The target is a DUF6894 domain-containing protein from Rhizobium sp. NFR07.

Target sequence: MQIFHFNVIYPNKIIPDLEGSAFSDHADAQREAFRSLCSIVANDVEKGRRIEVRQIDVLAPDGSKLHSVTLAELITAVVPFDDDLFFSEVAEQLTRTGELDA

Starting antibody Fv, with each chain numbered sequentially: VH: QVQLVQSGAELKKPGASVKLSCKASGYTFTYFDMSWVKQATGQGLEWIGEIDPDTDLTYYNEKFKGRATLTADKSTSTAYMELRSLRSEDSAVYFCARNYVNRAFDIWGTGTTVTVSS VL: DIQMTQSPSSLSASVGDRVTITCKASDHIDGYLAWYQQKPGQAPRLLISGAKTLFTGVPSRFSGSGTGKDYTLTISSLQPEDFATYYCQQVKDINRTFGGGTKVEIK

Predicted complex (target, then binder):
């Protein structure tokens, strides 16, 4: 059993996991980090919140980063769509509404 | 030390309202959603709803929608639950609980007993 | 709503016994499951998240397993401090639902 910490990374904040959790190995921690990111995004969708999370970092107790699970990785894994058509339509809509600016 | 300290016991008449508080300390209050959970005497646990204390967005269990109101005060790091039109079946212990990253509850409040009797 | 059927509702056991508690979900929850321990007069305490991930500070005699709809909490060697009520919780939906609880009592 190894302790890993999941820090949740946003554009302007980091939510630390100070306690951590015990996993049998690094691969189990990576799978749980992916599931946790899915839960964050699902909550955002259900509440109508803007999805702003970038990634979850999997850290060793010494603070070294072992792995990151990203929003892009999640979307690629769980959203079936035509990449070119979908992204073109979203970009066009955001540009038309002015929501594409940072 | 992460803590959720809840307000004291409440004795109410049917038809009244109650507002329970949950004061957070030891962490950044606005970083975690806060849930409320009901436990009637000798019964299991029932999720009431949750609030994002940063945006005040809420989500309720349908059973409590319309009677429960969740609010948060960022300046005091305190979450609140108001339950209106109390009935005897609302007699329970009510917990606040911090949402962990995976939707489980990693920190629970001390609990507030509400007794509704005529 | 996803319903959680927990069994048994109670059991009697002695210190040192191996204890097994089960939860069945009405729909696939795919490892989105937590286990809690609650002692009388206290708040619940998180034991396990992600079906099998031990929360920090939880003794290693506790273990979780299962996939899909069927999940198990095991206490390998029951200790005096383990006499409590145990609850499972699905966390796949935002509307989390709990099992009915299993009271573990001294035989």

All structures and outcomes described here were computed, and none has been tested by experiment.

Heavy Y31I probably impaired binding severely. In the starting design, which was the first baseline, heavy Tyr31 lay against target Lys13 and Ile15. With isoleucine there, the model could not place the antibody reliably. Isoleucine is nonpolar and branches close to the backbone, so it may have fitted this site poorly.

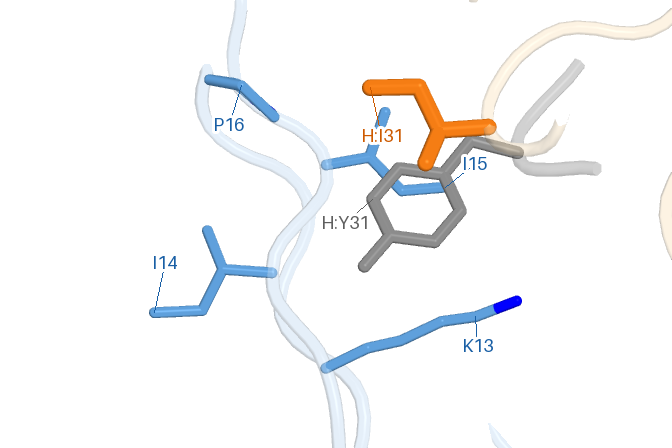
Heavy Y31I is shown near target Lys13 and Ile15, with the old side chain in gray, the new one in orange and target residues in blue. Throughout, dashed lines are the polar contacts of just the one model drawn; only those that persist from model to model count as bonds in the text.

As long as light L54I was included, the antibody was expected to outbind the baseline. The backbone hydrogen bond to target Ala22 survived, and isoleucine added a contact with target Met1, plausibly a favorable meeting of nonpolar side chains. Light Thr56 also gained a backbone hydrogen bond with target Gly20. This variant became the baseline.

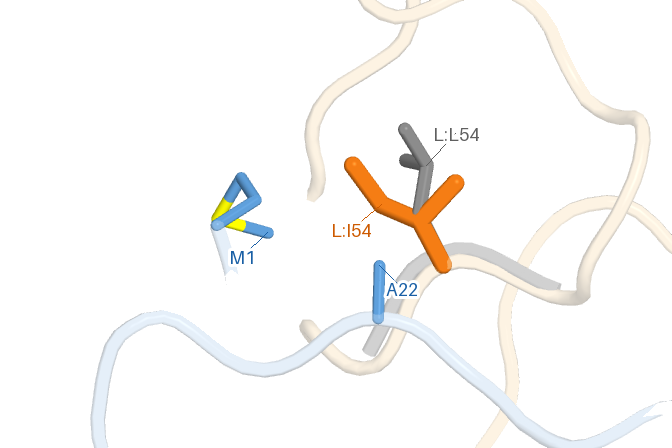
Light L54I is shown with target Met1 and Ala22.

In the variant with heavy Y31N and L57R, the predicted interaction was greatly weakened, and no dependable pose emerged. Heavy Tyr31 had rested on target Lys13 and Ile15, and heavy Leu57 on target Arg49. Putting one arginine beside another may have caused repulsion, although the swaps were not tested separately.

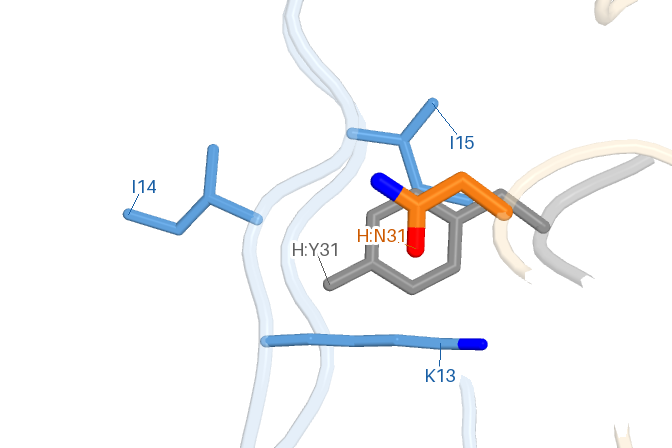
Heavy Y31N is shown with target Lys13, Ile14 and Ile15.

Consider heavy D33N with light T53A and I54S, which together worsened predicted binding sharply. Heavy Asp33 had formed salt bridges with target Lys47 and Arg49, whereas neutral asparagine only grazed target Asn43. Light Ala53 still touched target Phe23, and light Ser54 kept the backbone bond to target Ala22 but lost Met1. New contacts elsewhere, including a salt bridge from heavy Asp54 to target Lys13, did not compensate. The missing charge at heavy 33 was a plausible cause.

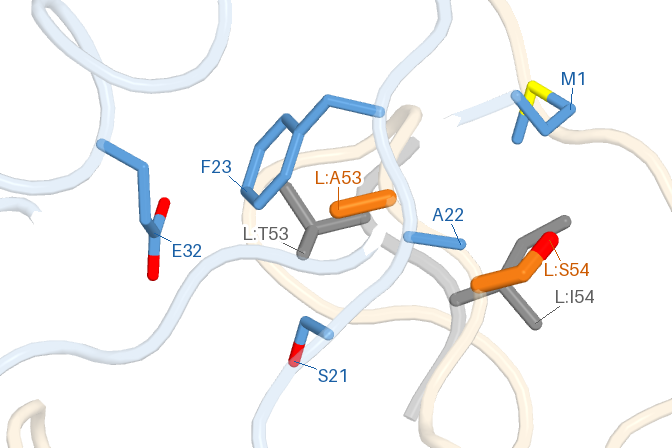
Light I54S and T53A are shown with target Met1, Ala22, Phe23 and Glu32.

By the model's reckoning, the variant with light D30E, I54L and I94R was a far weaker binder than the baseline, with no trustworthy pose. Light Asp30 had made a backbone hydrogen bond with target Arg35, light Ile54 had touched target Met1, and light Ile94 had lain against target Glu46 and Lys47. Arginine may have been too long, or unwelcome beside that lysine.

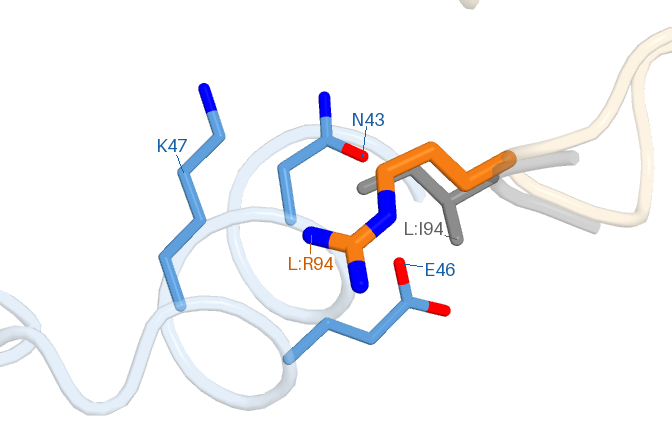
Light I94R is shown with target Asn43, Glu46 and Lys47.

From what the model said, heavy Y31N with N102D likely diminished binding. The antibody adopted a different pose, with heavy Asn31 hydrogen bonded to target Ser64 and Lys65, away from the tyrosine's former partners. Heavy Asn102 had bonded to target Glu32 and touched Ser36, but aspartate only brushed target Leu18. Because the whole pose moved, these contacts said little about either swap at the original site.

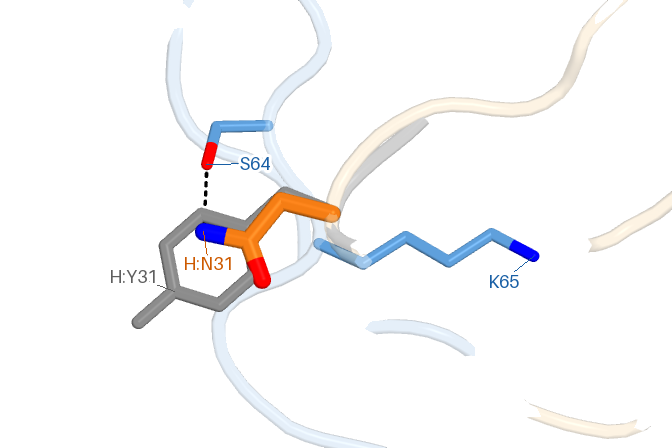
Heavy Y31N is shown with target Ser64 and Lys65, the old binder laid onto the new pose.

Light I54L, F55H and D93S together probably impaired binding greatly. Leucine kept the backbone bond to target Ala22 but gave up Met1, and histidine barely reached target Glu19, against which light Phe55 had packed. Light 93 had no stable contact before or after. Light Thr56 lost its backbone-to-backbone bond with target Gly20, and other contacts with target Arg35 and Ser36 disappeared, suggesting that several small losses had added up.

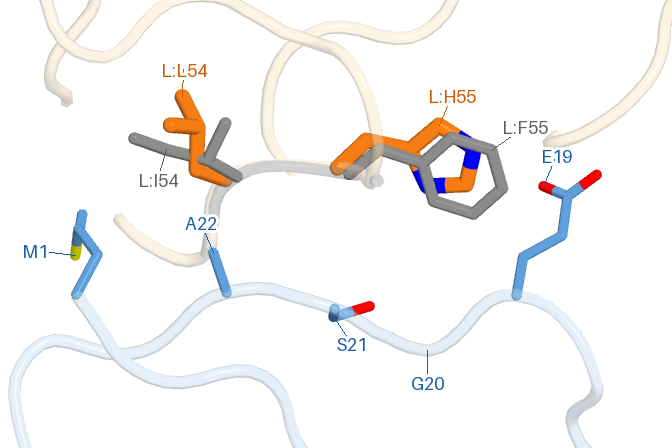
Light I54L and F55H are shown with target Met1, Glu19, Ser21 and Ala22.

With heavy Y31N, L57Y and N102G included, the antibody was expected to fall far short of the baseline. The old side chains had met target Lys13 and Ile15, Arg49, and Glu32 and Ser36, respectively. All three heavy-chain binding loops changed at once, and glycine may have made the third more flexible, but no reliable pose was available to locate the problem.

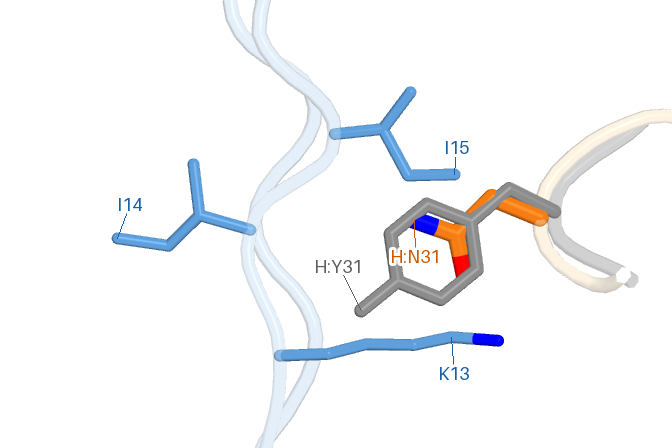
Heavy Y31N is shown beside target Lys13, Ile14 and Ile15.

In the light F55H variant, the predicted interaction was preserved. Histidine only skimmed target Glu19 and Ser21, so the close fit of phenylalanine against Glu19 appeared dispensable. This swap alone therefore did not explain the earlier loss alongside light I54L and D93S. The baseline kept phenylalanine.

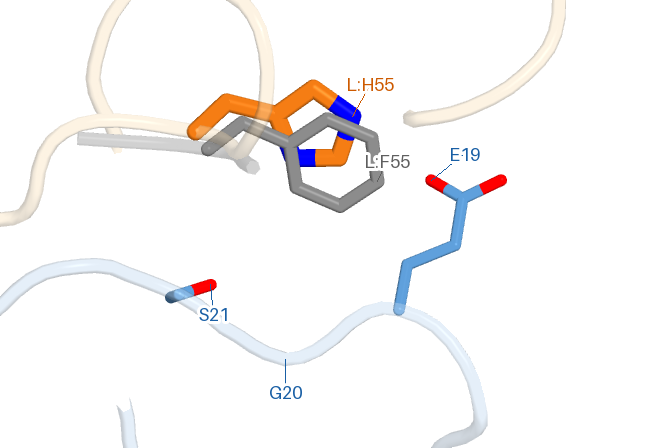
Light F55H is shown with target Glu19, Gly20 and Ser21.

Consider light K52D, T53N and T56V, which as a set made modelled binding much worse and left the pose uncertain. Light Lys52 had paired with target Asp28, despite the nearby positive charge of Arg31, and light Thr53 had touched target Phe23. Light Thr56 had hydrogen bonded to the target backbone from Glu19 to Ser21. Valine resembles threonine in shape but lacks its hydroxyl, and aspartate would repel Asp28, so either change could have contributed.

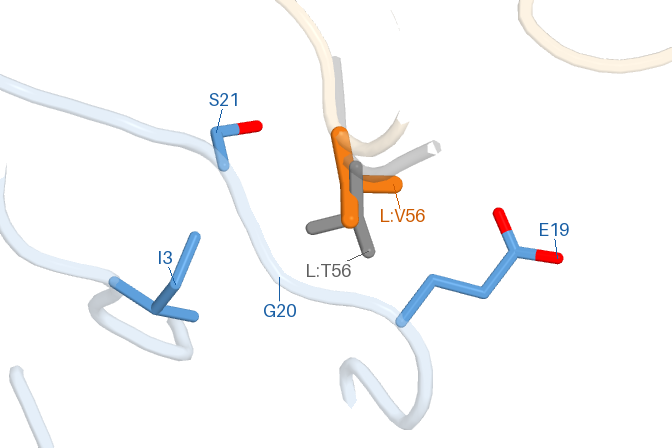
Light T56V is shown with target Glu19, Gly20 and Ser21.

The model rated the variant with heavy N102D and light K52S a much weaker binder than the baseline and could not settle on a pose. Serine could not maintain the salt bridge to target Asp28, while aspartate replaced an amide that had bonded to target Glu32. The share of each swap remained unknown.

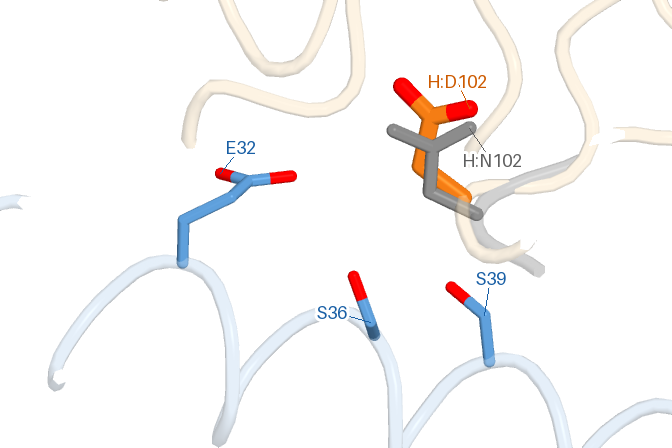
Heavy N102D is shown with target Glu32, Ser36 and Ser39, the variant laid onto the earlier design's pose.

According to the model, heavy D33T with light D30G and G50L likely diminished binding drastically. No credible pose remained. Threonine removed the charge facing target Lys47 and Arg49, and glycine may have loosened the light-chain backbone that had bonded to target Arg35. Leucine added bulk where light Gly50 had just touched target Glu32, possibly crowding it.

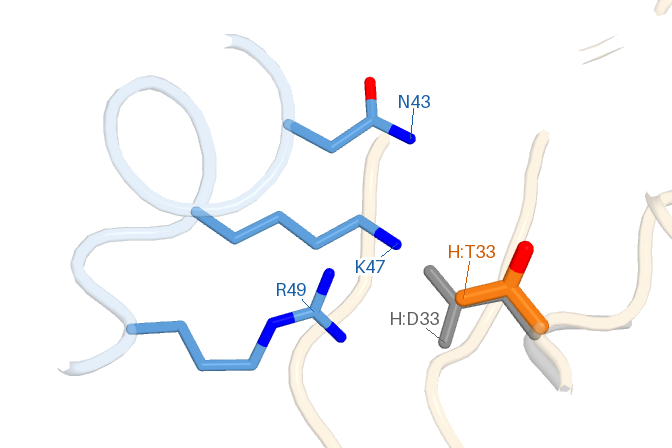
Heavy D33T is shown with target Asn43, Lys47 and Arg49, the variant laid onto the earlier design's pose.

Heavy D33F probably impaired binding severely, and it too left no reliable pose. Here the position was changed alone: a large, uncharged ring replaced the carboxylate that had paired with target Lys47 and Arg49. Taken with the asparagine and threonine variants, this suggested a need for negative charge at heavy 33.

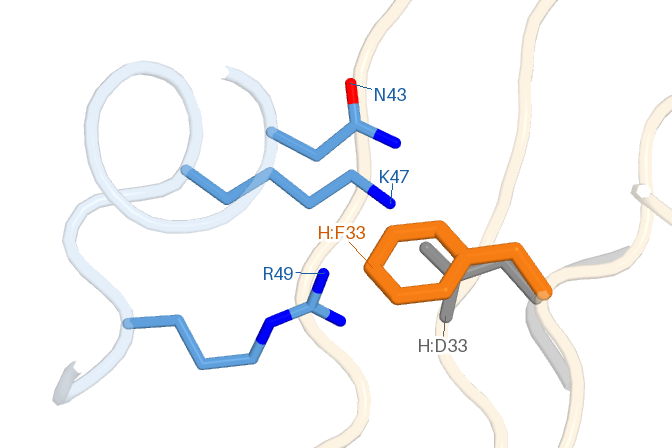
Heavy D33F is shown with target Asn43, Lys47 and Arg49, the variant laid onto the earlier design's pose.

As long as heavy E50Q was present, the antibody was expected to underperform the baseline by a wide margin. Heavy Glu50 had lain against target Lys47 and formed a salt bridge with it, and the variant could not be placed with confidence. Glutamine is nearly the same size as glutamate, which pointed strongly to the lost charge.

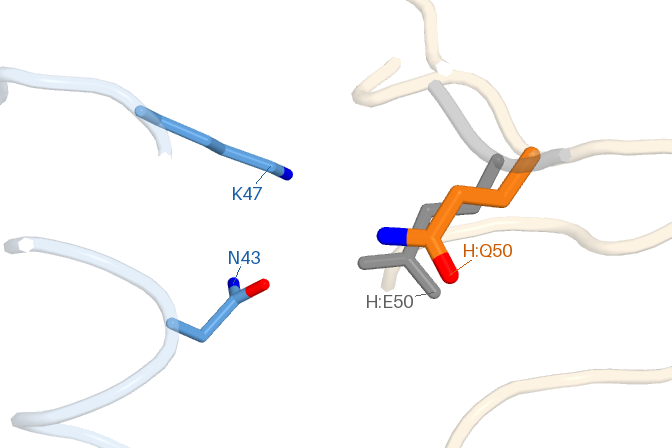
Heavy E50Q is shown with target Asn43 and Lys47.

In the variant with heavy D52Q, Y59E and Y100N, the modelled interaction was much weakened and the pose was unresolved. Glutamine removed the charge paired with target Arg49, and glutamate put an acid where heavy Tyr59 had touched the acidic target Glu46. Asparagine replaced heavy Tyr100, which had packed against and hydrogen bonded to target Asp17. Any of these could have mattered.

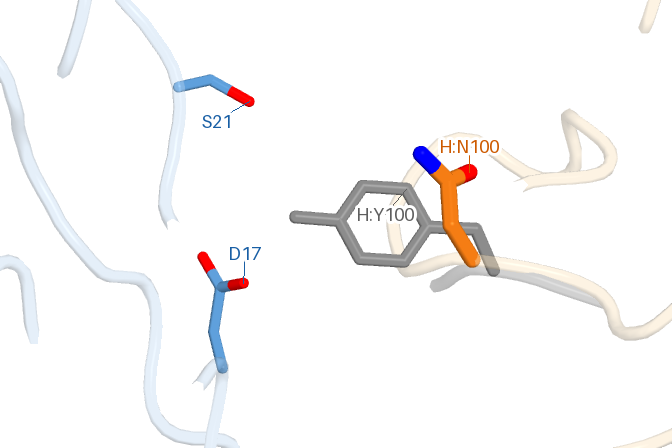
Heavy Y100N is shown with target Asp17 and Ser21, the variant laid onto the earlier design's pose.

Consider heavy Y31W with Y100D, which left predicted binding about the same. Tryptophan covered target Lys13 and Ile15 as tyrosine had, while heavy Asp100 lost hold of target Asp17. Heavy Val101 shifted from target Ser36 to Ile15, and heavy Asn102 gained a hydrogen bond to Ser36. Such adjustments may have offset the loss. Neither swap was carried forward.

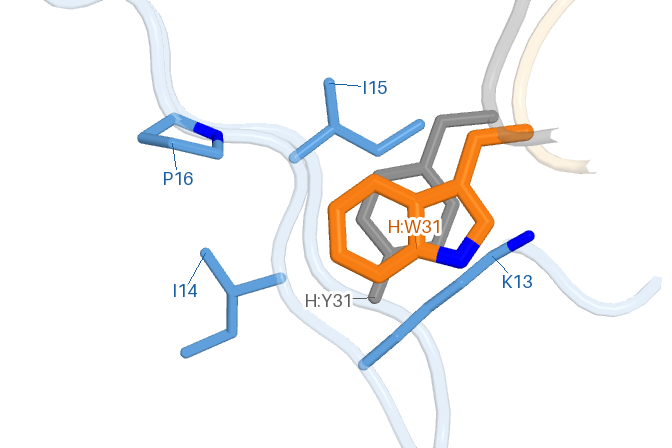
Heavy Y31W is shown with target Lys13, Ile15 and Pro16.

By the model's reckoning, the variant with heavy Y31N and D106A was a far stronger binder than the baseline. Asparagine kept contact with target Ile15 but not Lys13. Heavy Asp106 had made no stable target contact, and alanine lightly touched target Glu19, so removing an acid near that glutamate may have relieved repulsion. Heavy Tyr27 and Phe32 also gained contact with target Leu18. Y31N had appeared in three poorer variants, but neither swap was tested alone, so the credit belonged to the pair. Both entered the baseline.

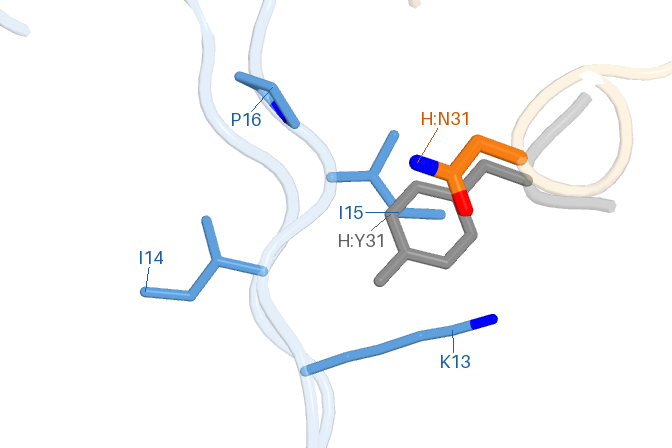
Heavy Y31N is shown with target Lys13, Ile15 and Pro16.

From what the model said, heavy N102D with light I54L and D93S likely enhanced binding. Heavy Asp102 gave up hydrogen bonds to target Glu32 and Ser36 for a salt bridge with Arg35, although it remained near the like charge of Glu32. Light Leu54 kept its backbone bond to target Ala22 and lost Met1, while light Ser93 just reached target Glu46. Heavy Tyr100 gained a bond to the backbone of target Ser21, and heavy Val2 took over the contact with target Leu18. All three swaps had featured in poorer variants, so their value seemed to depend on the surrounding sequence. They were carried forward together.

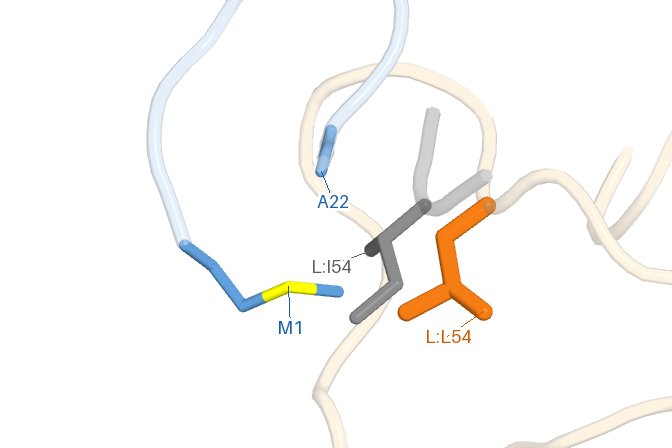
Light I54L is shown with target Met1 and Ala22.

This variant was the best overall, with a confidently modelled interface and far better predicted binding than the start. It carried heavy Y31N, N102D and D106A and light D93S, with light 54 back at leucine.

Final sequence: VH: QVQLVQSGAELKKPGASVKLSCKASGYTFTNFDMSWVKQATGQGLEWIGEIDPDTDLTYYNEKFKGRATLTADKSTSTAYMELRSLRSEDSAVYFCARNYVDRAFAIWGTGTTVTVSS VL: DIQMTQSPSSLSASVGDRVTITCKASDHIDGYLAWYQQKPGQAPRLLISGAKTLFTGVPSRFSGSGTGKDYTLTISSLQPEDFATYYCQQVKSINRTFGGGTKVEIK

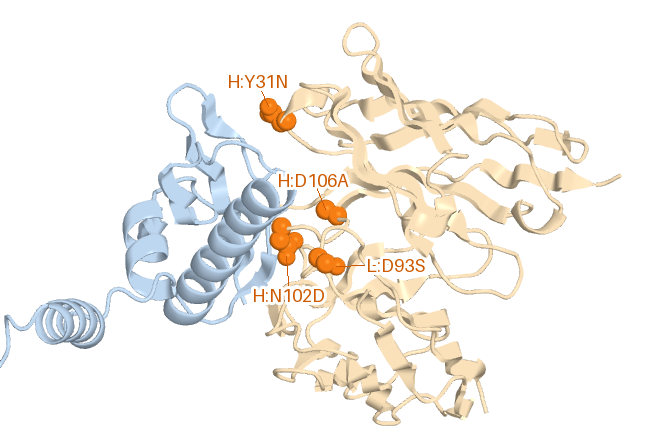
The final complex is shown with the target in pale blue, the binder in pale orange and side chains that differ from the start as orange spheres.

Above all, the predictions favored acidic side chains at heavy 33, 50 and 52, facing target Lys47 and Arg49. The evidence was firmest at 33 and 50, where single swaps removing the charge were very costly. Along the same target helix, the best design placed heavy Asp102 and light Tyr32 at Arg35, heavy Arg103 at Asn43 and Glu46, and nonpolar light Ile94 against Glu46 and Lys47.

Around target Asp17 to Ala22, the predictions favored hydrogen bonds to the backbone, supplied by light Leu54 and Thr56 and heavy Tyr100, though the tyrosine was replaceable in one combination. Target Glu19 paired with heavy Arg98, with a small, neutral residue at heavy 106. Light 54 suited leucine or isoleucine depending on context, and light 55 accepted phenylalanine or histidine. Heavy 31, against target Ile15, accommodated tyrosine and, with suitable accompanying swaps, tryptophan or asparagine. The changes the predictions most clearly warned against were isoleucine at heavy 31 and loss of the acids around target Lys47.